# Side-chain requirements of a minibinder against a LytTR family regulator

The target was a LytTR family transcriptional regulator from Bacillota.

Target sequence: MGVNMKIKLIIDKKYEDTQILICAKENTKEVKKIYHTVESAVNAGITAYDGDKVSILSSADIIHIYTQDLKVYAATVNGIYRLHQRLYELEQELDESRFIRVSNSEIVNIKKIKRMDTSLAGTIRMYLDCGREVYVSRRYVTKIKKALGI

Starting binder sequence: DMAARAAIITQKVLSEVFGVKEPTVPLKDPPEKTQKFGDVTVKIKRDKDGNVEIKATKGDISIIILVN

All structures and outcomes reported here were computed, and none was measured.

## The first helix and the pairing strand

The first step made the substitution Phe18Ile in the binder's first helix, where the phenylalanine lay against target Ile34. The variant ranked worse than the starting design, which remained the parent. The new side chain could not be placed reliably, so the contacts offered no explanation, although a shorter, branched residue may cover this nonpolar surface less well.

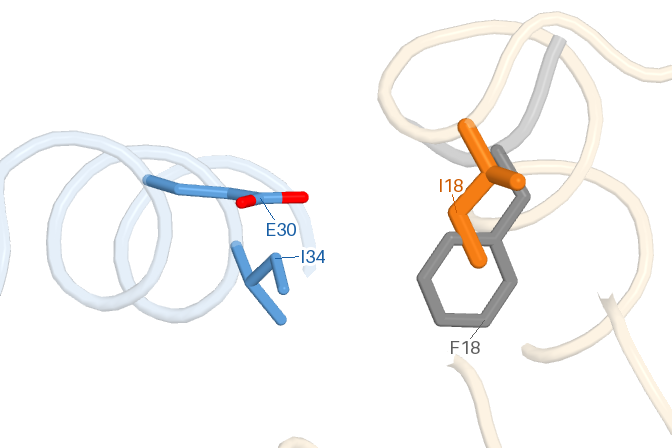
Phe18Ile, with the old side chain in gray, the new one in orange, and target Glu30 and Ile34 in blue. These views use one predicted model apiece and draw its polar contacts as dashes; the discussion ignores those that don't recur across predictions.

Ser62Met and Leu66Tyr were introduced together in the binder's fourth strand. Ser62 and Leu66 formed backbone hydrogen bonds with target Cys23 and Gln19, respectively, and Leu66 also touched target Leu21. The ranking was essentially unchanged, and the parent was kept. Met62 added contact with target Met1 and Cys23, Tyr66 still met Leu21, and the backbone bonds persisted. Strand pairing depends on main-chain atoms, which probably explains the tolerance.

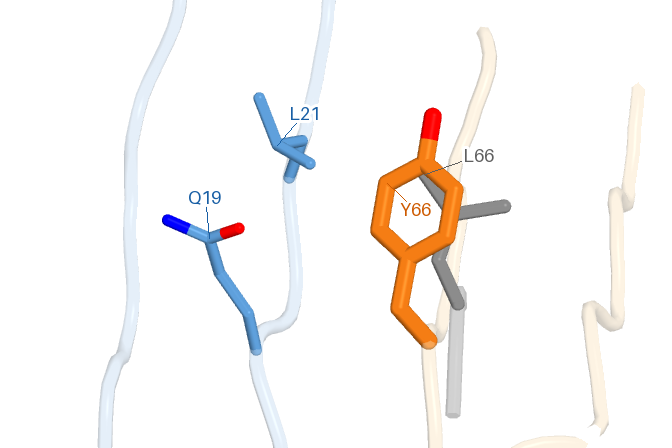
Leu66Tyr beside target Gln19 and Leu21.

The next step combined Leu27Tyr, at a loop position that only grazed target Val54, with Ile63Leu, at a strand position resting against target Ile34. This design was a far better predicted binder and became the parent. Tyr27 lay against target Tyr49 and Val54, while Leu63 made light contact with target Ile20, Leu21, Ile22 and Val38. Binder Val13 also reached target Thr37, although binder Leu66 lost target Leu21. The aromatic ring may have extended the interface, and leucine may have fitted more easily between the target's strand and helix, but their contributions could not be separated.

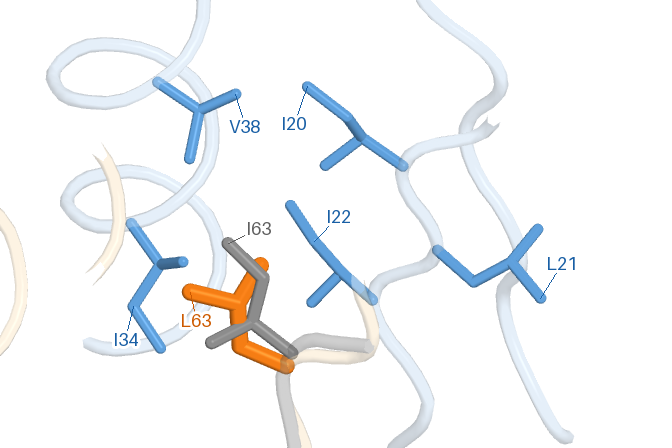
Ile63Leu among target Ile20, Leu21, Ile22, Ile34 and Val38.

## Along the target helix

Val13Ile added a methylene group to a binder helix residue that touched target Ile34 and Thr37. The modelled interaction became weaker, and valine was retained. Ile13 kept those neighbours and also reached target Val38, so lost contact did not explain the result. The larger side chain may have crowded the space between the helices.

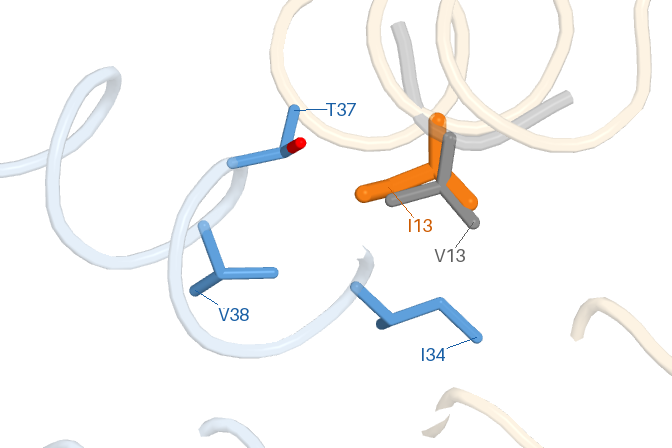
Val13Ile facing target Ile34, Thr37 and Val38.

Glu16Leu was then paired with Asp60Glu. In the parent, Glu16 touched target Thr37 and hydrogen-bonded through its backbone to target Lys33, while Asp60, in a loop, lay against target Lys25. The pair ranked worse and was dropped. Leu16 preserved the backbone bond but lost Thr37, and Glu60 stayed beside Lys25. Removing an acid near Lys33 or lengthening the loop side chain could each have been responsible.

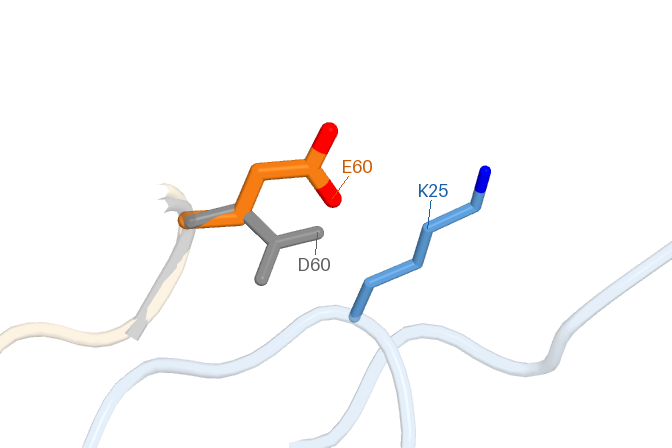
Asp60Glu next to target Lys25.

Lys12Leu replaced a binder helix lysine that contacted target Ala41. The variant ranked about level with the parent and was not carried forward. Leu12 only brushed target Thr37, Ala41 and Ile56, while binder Phe18 gained contact with target Glu30. The positive charge therefore seemed dispensable in this background.

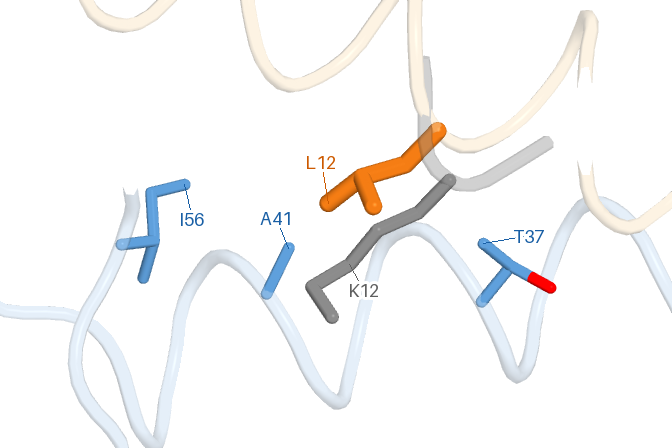
Lys12Leu near target Thr37, Ala41 and Ile56.

## The target strands around Val54

Ile8Ala shortened a binder helix residue that lay across target Val54, Ser55 and Ile56. The design ranked better and became the parent, carrying Tyr27 and Leu63 with it. Ala8 touched the same target residues, and its neighbours gained contacts: binder Ile9 met target Ile56, binder Lys12 met target Thr37, and binder Gln11 hydrogen-bonded to the backbone of target Val54. Isoleucine had probably acted as a spacer, whereas a methyl group let the helix settle against the strand. Alanine's high helix propensity may also have helped.

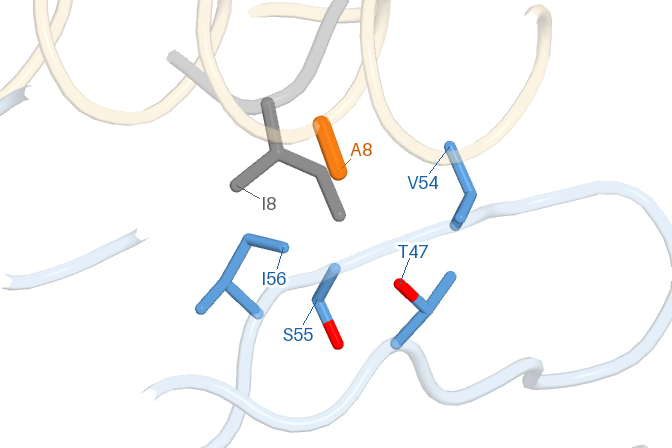
Ile8Ala opposite target Thr47, Val54, Ser55 and Ile56.

One helical turn earlier, Ala4Leu enlarged a residue in contact with target Tyr49. The result was a poorer predicted binder, so alanine stayed. Leu4 reached target Val54 as well as Tyr49, but its bulk may have hindered the close approach of the helix, outweighing the added nonpolar contact.

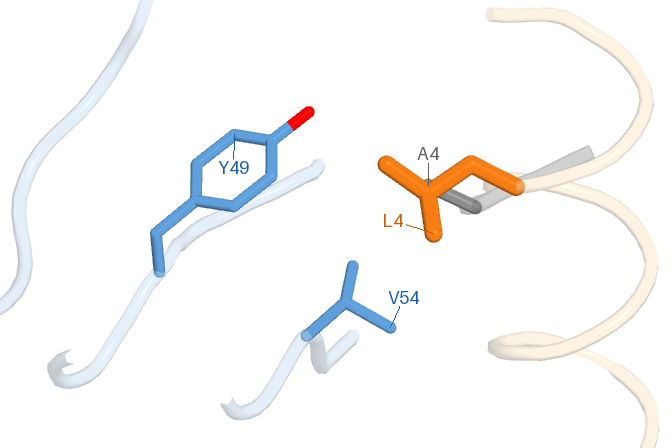
Ala4Leu beside target Tyr49 and Val54.

## The nonpolar surface around target Ile34

Ile9Met was combined with Leu63Ile, which restored the starting residue at that position. Binder Ile9 had contacted target Val38 and Ile56, and Leu63 had lightly touched target Ile20, Leu21, Ile22, Ile34 and Val38. The modelled interaction became much weaker, and neither substitution was kept. Met9 exchanged Val38 for target Val42, and Ile63 pressed against Ile22 and Ile34. Along the helix, binder Arg5 lost its bond to target Ala41, Lys12 lost target Thr37, and Val13 lost target Ile34. These changes suggested a shifted helix, which either substitution could have caused.

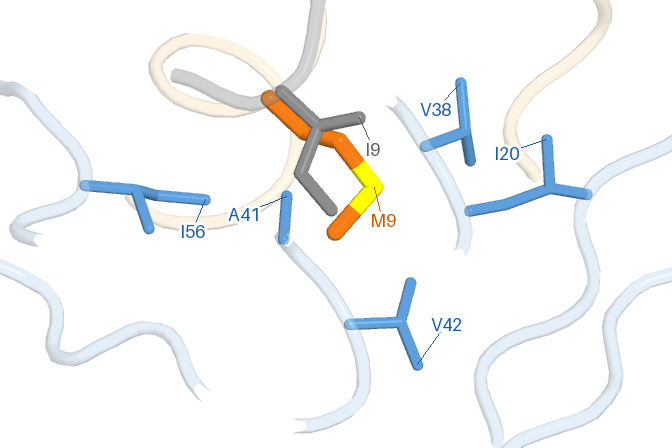
Ile9Met among target Ile20, Val38, Ala41, Val42 and Ile56.

Ile61Phe placed a ring in the binder's fourth strand, where isoleucine sat against target Glu30 and Val31. The variant ranked far worse and was set aside. Phe61 contacted target Ile22 and Ile34 instead, and binder Asn68, beyond the other end of the strand, lost its packing against target Asp17. The ring apparently did not fit the isoleucine's site and may have disturbed the strand by turning toward the core.

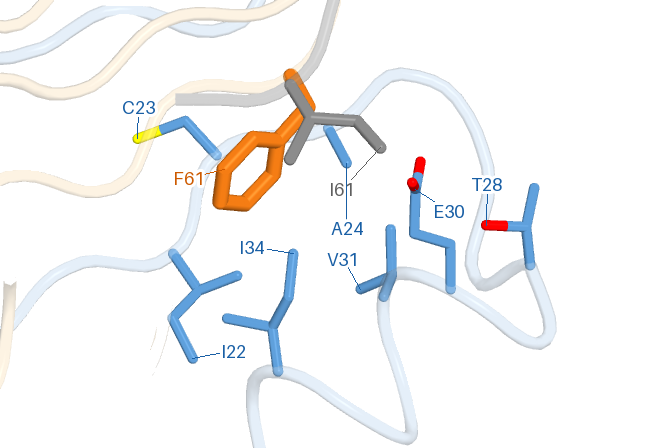
Ile61Phe with target Ile22, Glu30, Val31, Ile34 and their neighbours.

## The flanks and ends of the binder helix

Gln11Met and Lys12Ala altered adjacent binder residues. Gln11 had hydrogen-bonded to the backbone of target Val54, and Lys12 had lain along target Thr37, Ala41 and Ile56. This design was a poorer predicted binder than the parent, which was retained. Met11 touched Val54 but could not donate the hydrogen bond, Ala12 only skimmed Thr37, and binder Ile9 lost Ile56. Both the missing bond and the shortened side chain were plausible causes.

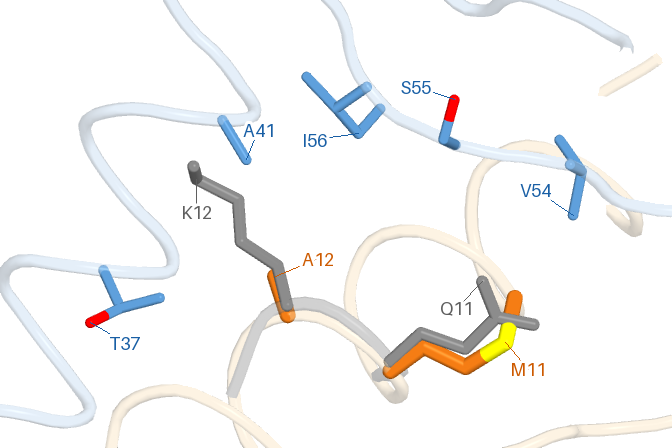
Gln11Met and Lys12Ala with target Thr37, Ala41, Val54, Ser55 and Ile56.

Val17Gln introduced an amide where the binder touched target Lys33 and Ile34. The ranking hardly moved, and the parent stood. Gln17 kept those contacts and hydrogen-bonded to target Thr37, but binder Val13 lost Thr37, binder Lys12 lost target Ala41, and the backbone of binder Glu16 lost its bond to Lys33. The gain and the losses appeared to cancel.

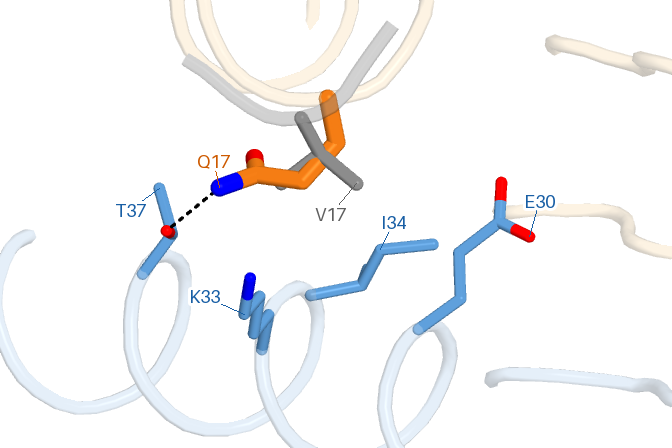
Val17Gln beside target Glu30, Lys33, Ile34 and Thr37.

Near the binder's N-terminus, Met2Asn accompanied Arg5Ile. Met2 had rested on target Tyr15, while Arg5 had hydrogen-bonded to target Thr47 and to the backbone of target Ala41, Val42 and Gly45. The modelled interaction weakened, and the pair was discarded. Asn2 made only glancing contact with target Lys14, Asp17 and Thr18, and Ile5 touched Tyr15 without replacing any hydrogen bond. Binder Ala4 and Ile9 also lost target Tyr49 and Ile56, respectively. The shorter side chains probably anchored this end of the helix less well, though neither was tested alone.

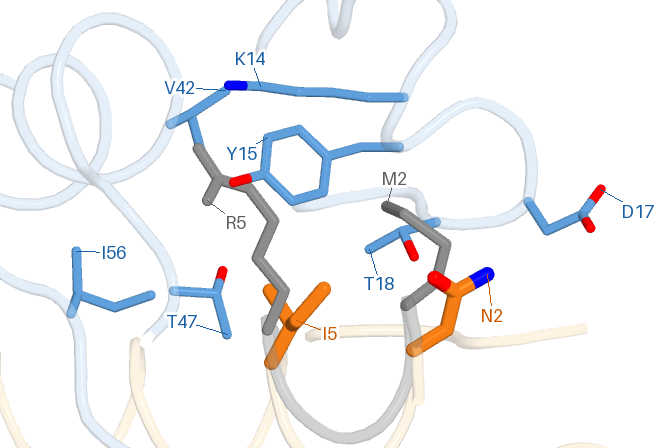
Met2Asn and Arg5Ile with target Tyr15, Asp17, Val42, Thr47 and nearby residues.

Met2His was next tried with Tyr27Phe. In the parent, Met2 contacted target Tyr15, and Tyr27 touched target Val54 and hydrogen-bonded to the backbone of target Asp52. The variant was a comparable predicted binder and did not replace the parent. His2 kept Tyr15 and bonded to target Asp17, whereas Phe27 gave up the Asp52 bond and lay against target Tyr49 and Val54. Binder Arg5 lost its bonds to target Ala41 and Thr47. The ring at position 27 may matter more than its hydroxyl, unless histidine compensated for the loss.

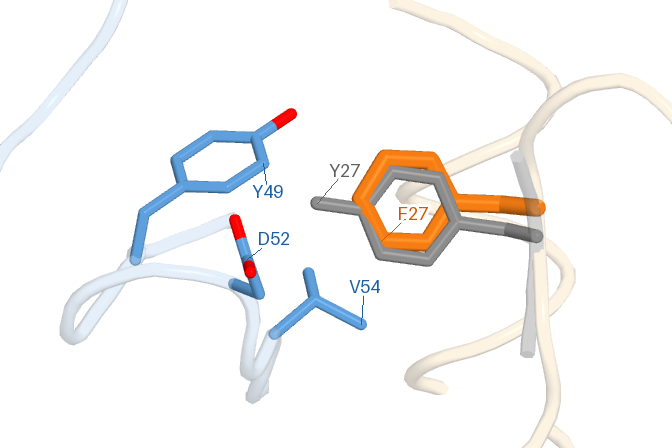
Tyr27Phe near target Tyr49, Asp52 and Val54.

## Strand contacts and the interface rim

Ala8Phe and Val67Tyr put aromatic residues in the binder's helix and fourth strand. Ala8 had faced target Val54, Ser55 and Ile56, and Val67 had scarcely reached target Asp17 and Thr18. The design was a far poorer predicted binder and was not kept. Phe8 added contact with target Ala41 and Tyr67 lay against Thr18, but binder Ile9 lost Ile56, Lys12 lost Ala41, and Phe18 lost target Glu30. A new salt bridge between binder Asp60 and target Lys25 did not make up the difference. The pattern was consistent with bulk at position 8 propping the helix away, although Tyr67 may have contributed.

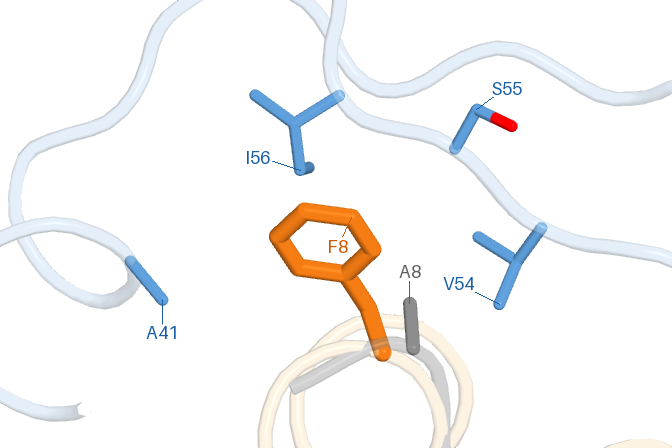
Ala8Phe opposite target Ala41, Val54, Ser55 and Ile56.

Leu66Phe changed a binder strand residue whose backbone paired with target Gln19. The modelled interaction was about as strong as before, and leucine was retained. Phe66 preserved the pairing and added contact with target Leu21. As with the earlier tyrosine, the backbone seemed to matter more here than the side chain.

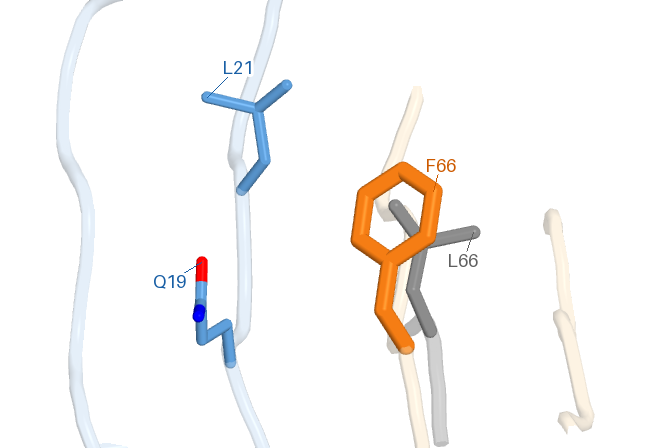
Leu66Phe beside target Gln19 and Leu21.

Glu16Asn and Asp60His were made together. The backbone of binder Glu16 had bonded to target Lys33, and binder Asp60 had touched target Lys25. The pair ranked worse, leaving the parent in place. Both interactions survived, and Asn16 also met target Thr37, while binder Lys12 lost target Ala41, so the contacts gave no clear explanation. Losing negative charge near the target lysines was a possible cause, and the earlier pair at these positions had also removed the charge at 16.

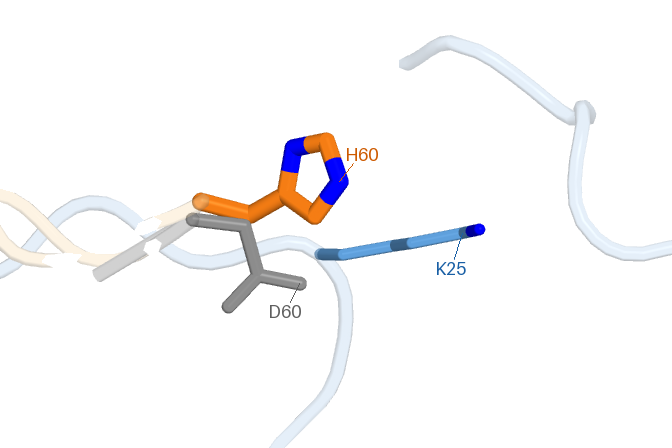
Asp60His next to target Lys25.

Arg5Tyr replaced the binder arginine that hydrogen-bonded to target Thr47 and the backbone of target Ala41, Val42 and Gly45. The variant ranked on a par with the parent and was not adopted. Tyr5 lost those bonds but formed one with target Asp12 and lay against that residue and target Tyr15 and Ile56. A long side chain with a polar tip could apparently anchor this position in more than one way.

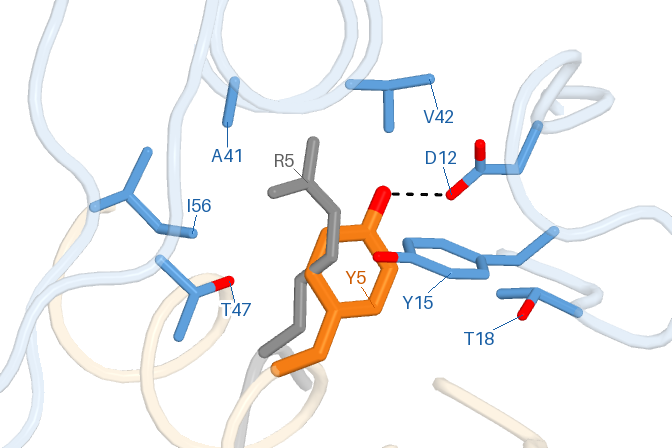
Arg5Tyr with target Asp12, Tyr15, Thr47, Ile56 and surrounding residues.

## The interface as a whole

The best design carried Ile8Ala, Leu27Tyr and Ile63Leu. It ranked far better than the starting design, and its interface was predicted with confidence.

Final binder sequence: DMAARAAAITQKVLSEVFGVKEPTVPYKDPPEKTQKFGDVTVKIKRDKDGNVEIKATKGDISLIILVN

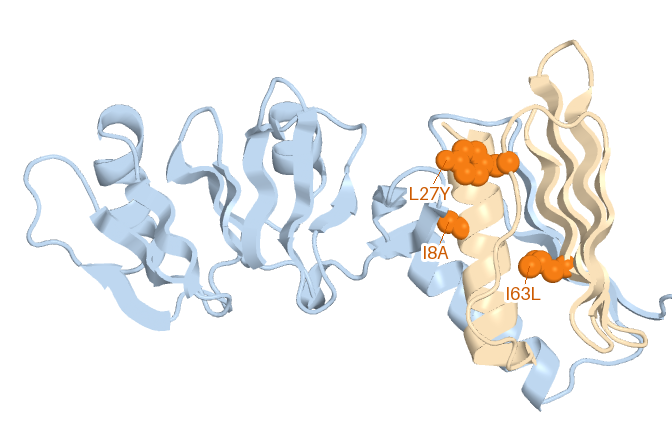
The final complex, with the target in pale blue, the binder in pale orange, and side chains that differ from the start as orange spheres.

The predictions favored a binder that paired a strand with target Gln19, Leu21 and Cys23 through the backbone of positions 66, 64 and 62, and laid a helix closely across the target surface from Ile34 to Val54. The clearest single gain came from alanine at binder position 8. Alanine was also preferred at 4, valine at 13, phenylalanine at 18 and isoleucine at 61. Paired substitutions gave less direct support for an aromatic ring at 27, leucine at 63, isoleucine at 9, a hydrogen-bond donor at 11, and glutamate at 16 with aspartate at 60. Position 5 accepted arginine or tyrosine, and positions 17, 62 and 66 tolerated the alternatives tried, as position 12 did leucine.

The predictions disfavored added bulk at binder positions 4, 8, 13 and 61, even when it brought new contacts, as well as the paired substitutions that stripped polar groups from positions 5, 11, 12 or 16. They pointed to compact side chains where the binder helix approached the target most closely, aliphatic residues of the appropriate shape in the core, and aromatic or hydrogen-bonding residues around the rim.